# Side-chain changes in a minibinder against a DUF1259 protein

The target was a DUF1259 domain-containing protein. Its binding site combined a largely hydrophobic patch of strands with flanking helices, bordered by charged side chains.

Target sequence: MPKLADIIGGMVITSSPICVVQRLRNIPASILGRRNRSPLALPFTLSFEDNKGGRTLNLGETVILQKEINPFMSALRKRELIVTAVHNHWLFDEPRLMYMHWENVGDPFDFAQKRLDAAREAGLFKHR

Starting binder, 64 residues in three helices: DEEVEEVIIALLVYRMNQGPLTEESAYRTLSRVFRRNGVHRYSDREKRRLAKELVEALRAEAQQ

Folding the sequences together gives this model.
Amino acid sequence: MPKLADIIGGMVITSSPICVVQRLRNIPASILGRRNRSPLALPFTLSFEDNKGGRTLNLGETVILQKEINPFMSALRKRELIVTAVHNHWLFDEPRLMYMHWENVGDPFDFAQKRLDAAREAGLFKHR
Amino acid sequence: DEEVEEVIIALLVYRMNQGPLTEESAYRTLSRVFRRNGVHRYSDREKRRLAKELVEALRAEAQQ
């Protein structure tokens, strides 16, 4: 079993003054004939800042497949998370990579858990 | 298990906003997260070891 410290070190981009944690989605994608593993294309990222009484400004970003958008958006909205952007990033379309952003102000644990619950409900882990 | 990794991300977030980083606060956080997400395979001793590792890793990241 990999040590927890190694997992944490691979996911944390920064922890102060803003906490940014990121992992990559395991979506098989190629750019110019080469397998892509870059966080520029495959991010699943959360950031947290400005803690006031246990409530932070919370932002989420993920790469997402077109067919996953509506289920994930519905699951996020069901949990009162504000969906603020849906867009493409790249001109290529095999696979077509889309990007979603959601946000709120609230308990950061609650935000991270709601994102995880929404991703499970929408089936985002089925690509593993 | 990718779901366990997602739970660990939630833990990192929670730690950032819970005040002083201590092994006891990390242990309570890990226990809550594991219970919430159906992760039952860790004993109390293992969770306390993970809490110590979490504190050490988060302090190391803060030095960056």

All structures and outcomes here were computed, and none was tested by experiment.

In the starting model, binder helix 1 lay across the target's Met11, Val21, Arg23 and Phe48. Helix 2 met the target helix bearing Phe109 and Gln113, while helix 3 rested against target Leu4 and Ile8. Each variant was made from the running best, initially the starting design, and compared with it. All changes were in the binder.

## Variant 1: E2R+E6D+I8R

The predicted effect of E2R+E6D+I8R on binding was a reduction. Binder Glu2 and Glu6 had both formed salt bridges with target Arg23, and binder Ile8 had touched target Leu4. The variant could not be placed reliably. Charge repulsion, a shorter acid and a lost hydrophobic contact were all plausible causes.

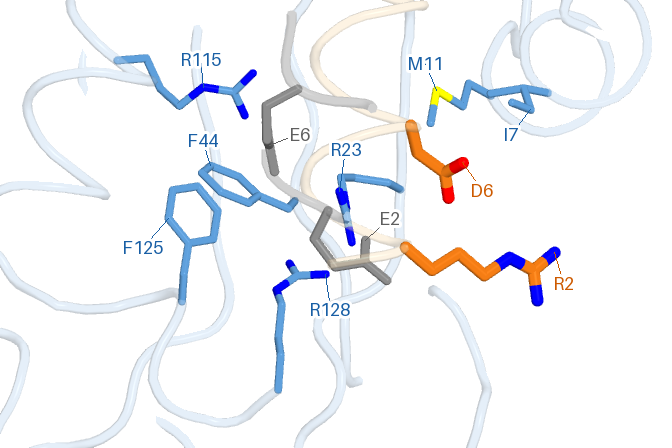
E6D and E2R laid onto the earlier pose near target Arg23 and Arg128, with old side chains gray, new ones orange and target residues blue. Dashes in these pictures mark polar contacts in a single prediction; a bond that most other predictions lack is treated as absent in the text.

## Variant 2: E3D+V13W

E3D+V13W did not appreciably move predicted binding. Binder Asp3 kept the glutamate's contact with target Phe125. Binder Val13 had nestled against target Phe48, Pro108 and Ala112, whereas tryptophan only grazed target Ser15 in a shifted pose. The binder apparently accommodated the large ring without profiting from it.

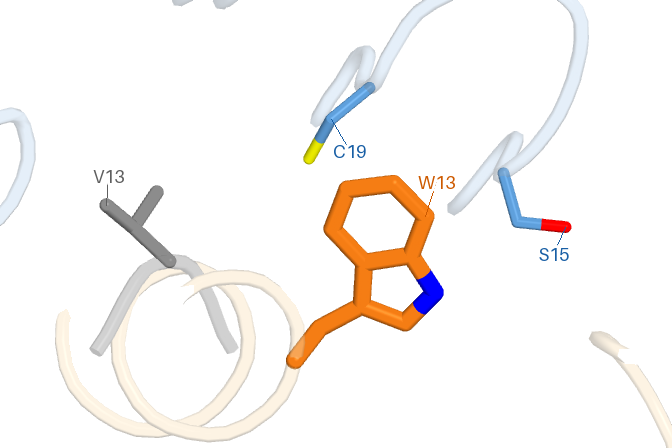
V13W near target Ser15 and Cys19, with the old binder laid onto the new pose.

## Variant 3: E2N+I9M+V13F

Introducing E2N+I9M+V13F left modelled binding about the same. Binder Asn2 offered target Arg23 a hydrogen bond in place of a salt bridge. Of their predecessors' contacts, binder Met9 retained only target Val21, and binder Phe13 only target Phe48. Keeping each position's polar or hydrophobic character may have sufficed.

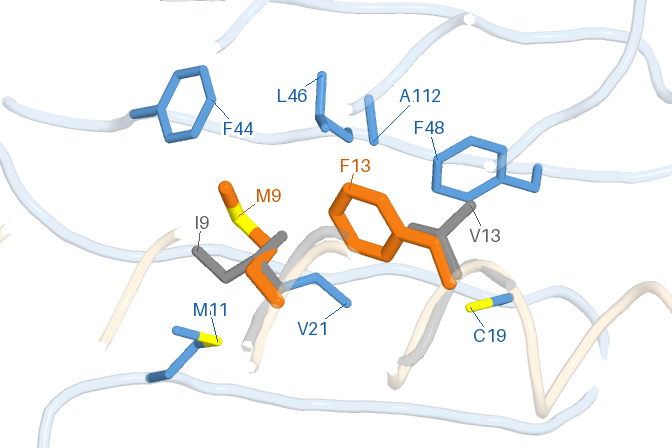
V13F and I9M beside target Met11, Val21 and Phe48.

## Variant 4: V13I+A57I

Calculations indicated that V13I+A57I was neutral toward complex formation. Binder Ile13 lost the valine's steady contacts, while binder Ile57 added target Leu4 to the alanine's partners, target Ala5 and Ile8. Either the effects cancelled or neither mattered much.

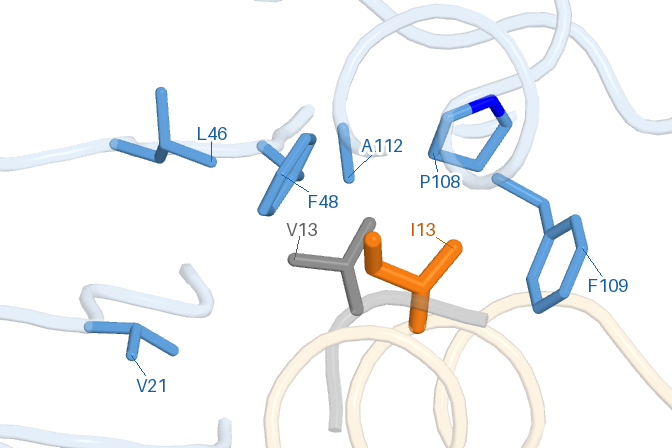
V13I near target Phe48, Pro108 and Ala112.

## Variant 5: Y14A+M16K+N37F

For Y14A+M16K+N37F, the prediction was weaker binding, and no dependable pose emerged. Binder Asn37 had hydrogen-bonded to target Gln113 and Arg120, which a phenylalanine side chain cannot do. Lysine put a charge where binder Met16 had touched target Cys19. Binder Tyr14 had made no steady contact, although its loss could also have contributed.

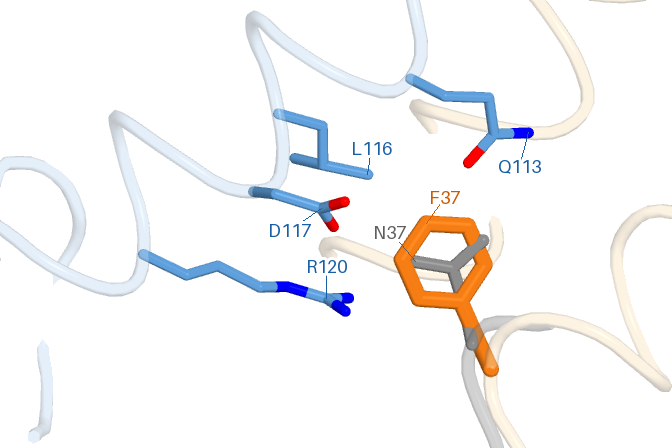
N37F beside target Gln113, Asp117 and Arg120.

## Variant 6: E3R+E5R+L12F

Judged against the running best, E3R+E5R+L12F reduced predicted binding and left the pose uncertain. Binder Glu5 had paired with target Arg23, so reversing its charge probably introduced repulsion. The other changes may have disturbed binder Glu3 against target Phe125, or binder Leu12 against target Val12 and Val21.

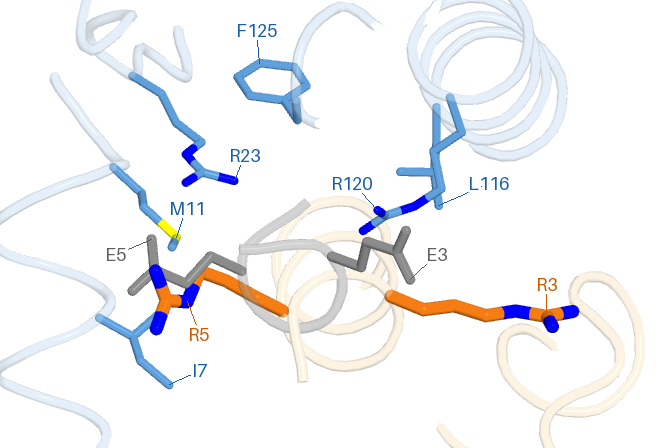
E5R and E3R near target Met11, Arg23 and Phe125.

## Variant 7: V7W+M16F+L50K

V7W+M16F+L50K made little difference to computed binding. In a shifted pose, binder Phe16 kept target Cys19 and also reached target Phe48, Asn51 and Thr56. However, binder Trp7 lost the valine's glancing contact with target Leu116, and binder Lys50 gave up the leucine's packing against target Leu4. Gains and losses may have balanced.

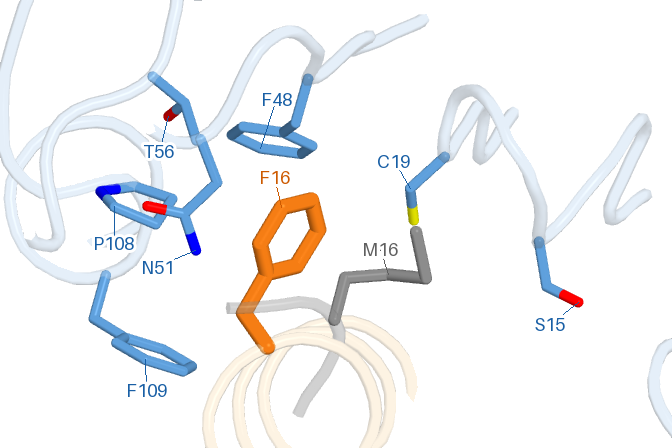
M16F among target Cys19, Phe48, Asn51 and Thr56.

## Variant 8: E6W+V13A+N17S

Introducing E6W+V13A+N17S greatly raised predicted binding, and this variant replaced the starting design as the running best. Binder Trp6 traded a salt bridge with target Arg23 for broad packing across target Met11, Val21, Arg23, Phe44 and Leu46. Binder Ala13 left the valine's site and only brushed target Cys19 and Val21, while binder position 17 moved from target Pro108 to Ser15.

The pose shifted, adding salt bridges from binder Asp1 and Glu3 to target Arg120 and Arg115, respectively. Smaller side chains at 13 and 17 may have let helix 1 settle differently, but no single change was isolated.

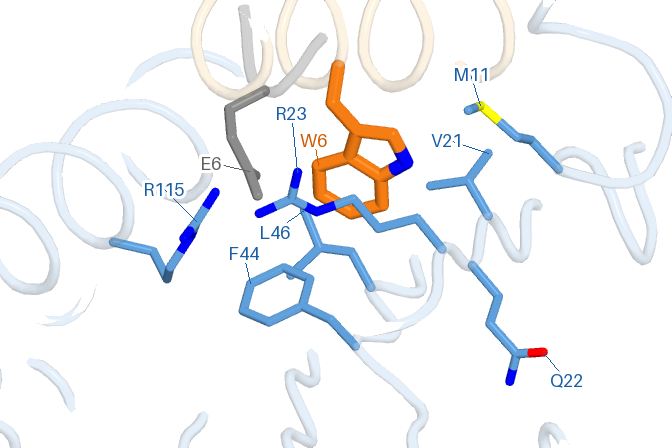
E6W among target Met11, Val21, Arg23, Phe44 and Leu46.

## Variant 9: D1E+V4F+A57M

Calculations indicated that D1E+V4F+A57M strongly disfavored complex formation. Binder Glu1 lacked the aspartate's salt bridge to target Arg120. Binder Val4 had lain near target Leu116 and Arg120, but phenylalanine met target Ile7, Ile8 and Arg23 in a different pose. Binder Met57 replaced light contacts with packing against target Leu4, Ile8 and Ile13. The added bulk may have gained local contacts at the expense of overall fit.

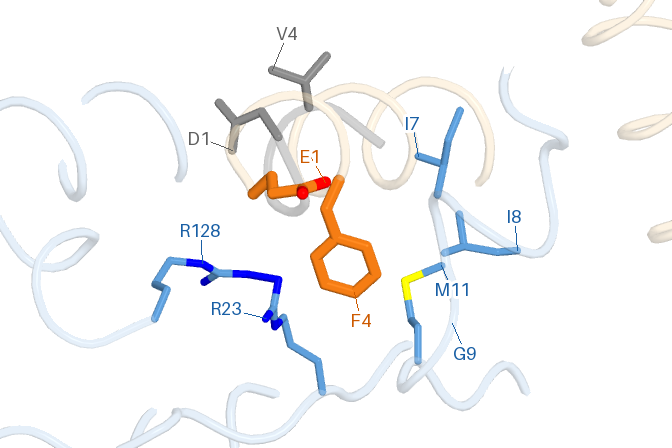
V4F and D1E near target Ile7, Ile8 and Arg23, with the old binder laid onto the new pose.

## Variant 10: W6E+E61A

For W6E+E61A, the prediction was stronger binding, and both changes were carried forward. The restored binder Glu6 paired with target Arg23 and lay against target Met11. Binder Ala61, like the glutamate before it, scarcely reached target Ile8, so contacts did not explain its role. The gain came despite lost salt bridges from binder Asp1 and Glu3, and it showed that the advantage over the start did not require Trp6.

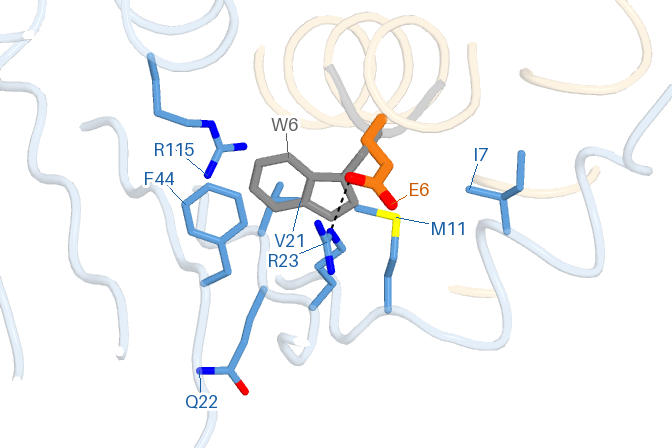
W6E beside target Met11, Val21 and Arg23.

## Variant 11: E6Q+A61Q

The effect of E6Q+A61Q on modelled binding was a large reduction. Binder Gln6 still touched target Met11, but exchanged the salt bridge to target Arg23 for a hydrogen bond to the backbone of target Ile7. The pose shifted, and binder Gln61 hydrogen-bonded to target Ser15. Because glutamine resembles glutamate in size, the missing charge was a likely contributor, though Gln61 may have shared responsibility.

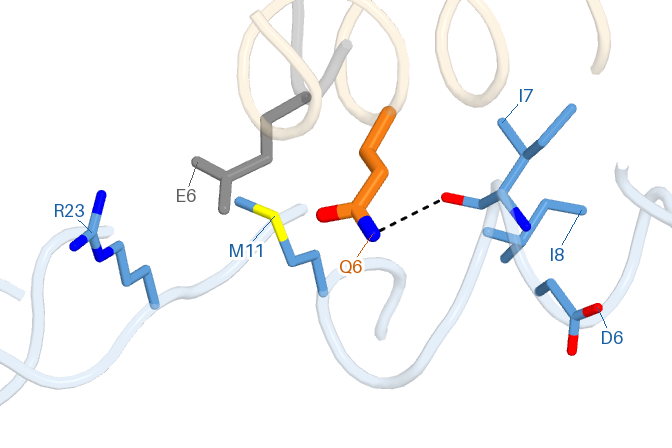
E6Q near target Ile7, Met11 and Arg23.

## Variant 12: A10E+R32M+L54F

A10E+R32M+L54F impaired predicted binding. Binder Glu10 stayed against target Val21 and gained a salt bridge to target Arg115. Binder Met32 kept target Phe109 but lost the arginine's pairing with target Asp107, and binder Phe54 preserved the contact with target Leu4. Helix 1 also lost contacts with target Ile7. The new salt bridge apparently could not repay these losses, perhaps because it brought charge onto a hydrophobic surface.

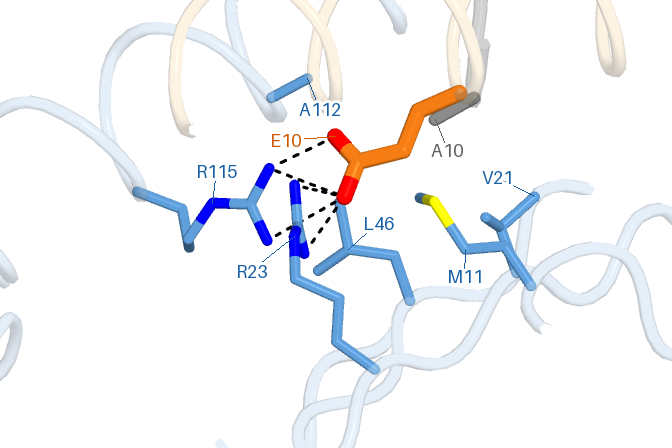
A10E beside target Val21, Leu46 and Arg115.

## Variant 13: I9W+A10Y

Introducing I9W+A10Y sharply lowered expected binding. In the running best, binder Ile9 fitted against target Ile7, Ile8 and Met11, and binder Ala10 against target Val21. Adjacent aromatic rings probably overcrowded this region, although there was no trustworthy pose to confirm it.

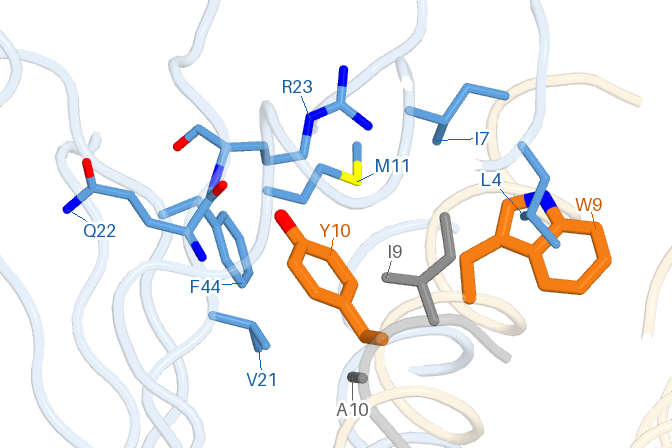
I9W and A10Y near target Ile7, Met11 and Val21.

## Variant 14: E5M+I9K+L54V

Calculations indicated that E5M+I9K+L54V heavily disfavored the complex, and its geometry remained unresolved. Lysine at binder position 9 would have placed a charge among the isoleucine's hydrophobic partners, a likely penalty. The contacts of binder Glu5 with target Ile7 and binder Leu54 with target Leu4 may also have suffered.

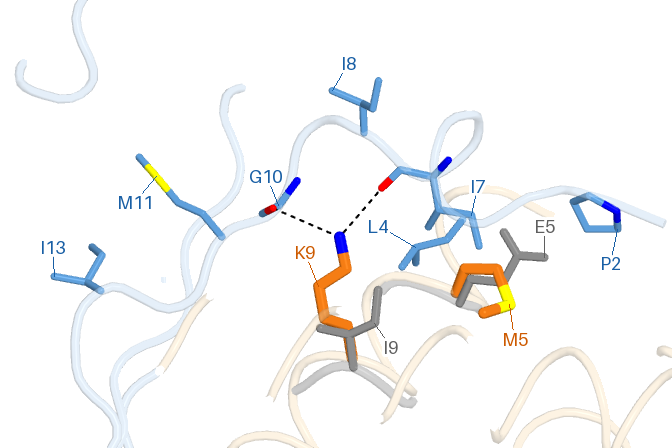
I9K and E5M near target Ile7, Ile8 and Met11.

## Variant 15: V7T+I9E+Y14A

For V7T+I9E+Y14A, the prediction was much weaker binding, with no reliable placement. Binder Tyr14, unengaged at the start, lay against target Cys19, Phe48, Thr56 and Pro108 in the running best and hydrogen-bonded to target Asn51. Alanine could hardly fill that space. Binder Val7, which had contacted target Ala112 and Leu116, became polar, and position 9 again became charged. Any of these could have undermined the hydrophobic interface.

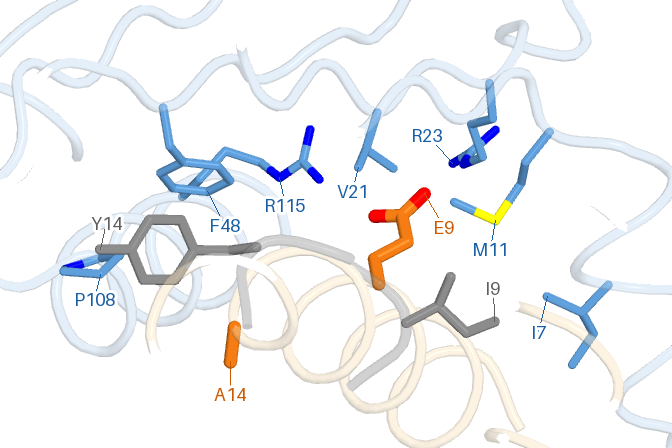
I9E and Y14A laid onto the earlier pose near target Ile7, Met11, Phe48 and Pro108.

## Variant 16: L50K+A57Y

The computed effect of L50K+A57Y on binding was a steep reduction. Binder Lys50 lost a faint contact with target Leu4. Binder Tyr57 leaned on target Ala5, whereas alanine had grazed target Ile8, and helix 1 lost contacts with target Ile7 and Pro108. Since L50K had appeared in neutral variant 7, the bulky tyrosine was the likelier cause, though the backgrounds differed.

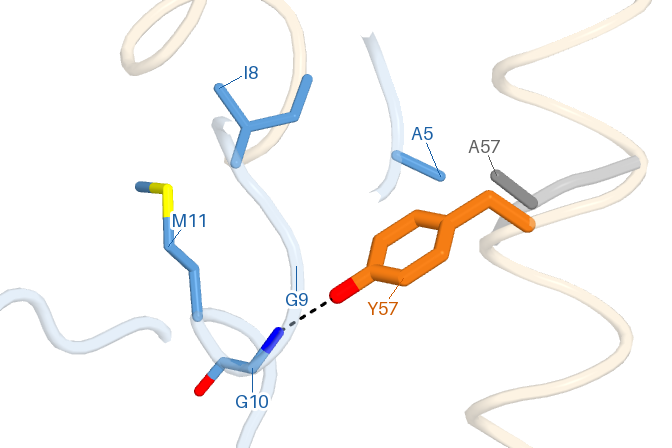
A57Y beside target Ala5 and Ile8.

## The final design: V13A+N17S+E61A

Variant 10 was the overall best, with a confidently modelled interface and far better predicted binding than the start. Because position 6 had returned to glutamate, its net changes were V13A+N17S+E61A.

Final sequence: DEEVEEVIIALLAYRMSQGPLTEESAYRTLSRVFRRNGVHRYSDREKRRLAKELVEALRAAAQQ

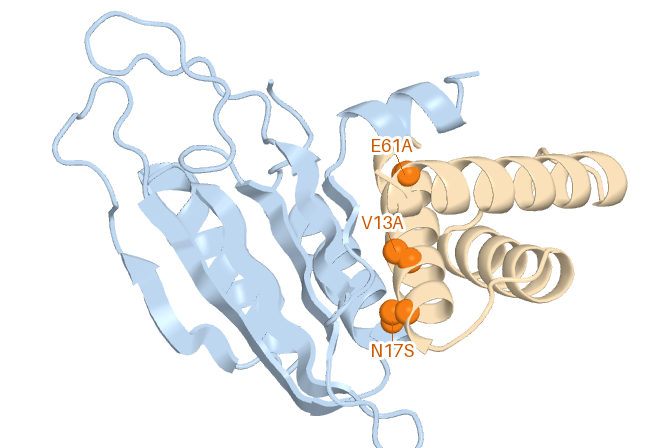
The final complex, with the target pale blue, the binder pale orange and the side chains changed by V13A+N17S+E61A as orange spheres.

## What the target wanted from a binder

The predictions favored a closely fitting hydrophobic face on helix 1. Binder Val7 and Leu11 met the target helix around Ala112, binder Ile9 and Ala10 covered target Met11 and Val21, and binder Tyr14 reached target Phe48 and Asn51. Small residues at binder positions 13 and 17 and alanine at 61 were favored as a set. On helix 3, binder Leu54 and Leu58 covered target Leu4 and Ile8.

Around this core, the models favored complementary polar groups: binder Glu6 opposite target Arg23, binder Arg32 and Arg36 opposite target Asp107 and Asp117, and binder Asn37 bonding to target Gln113 and Arg120.

Although drawn from combined changes, the predictions argued against positive charge near target Arg23, charge or large rings at binder positions 9 and 10, and truncation of binder Tyr14. At binder position 57, isoleucine was tolerated in the starting design, but methionine and tyrosine accompanied large losses later, leaving alanine the safer choice.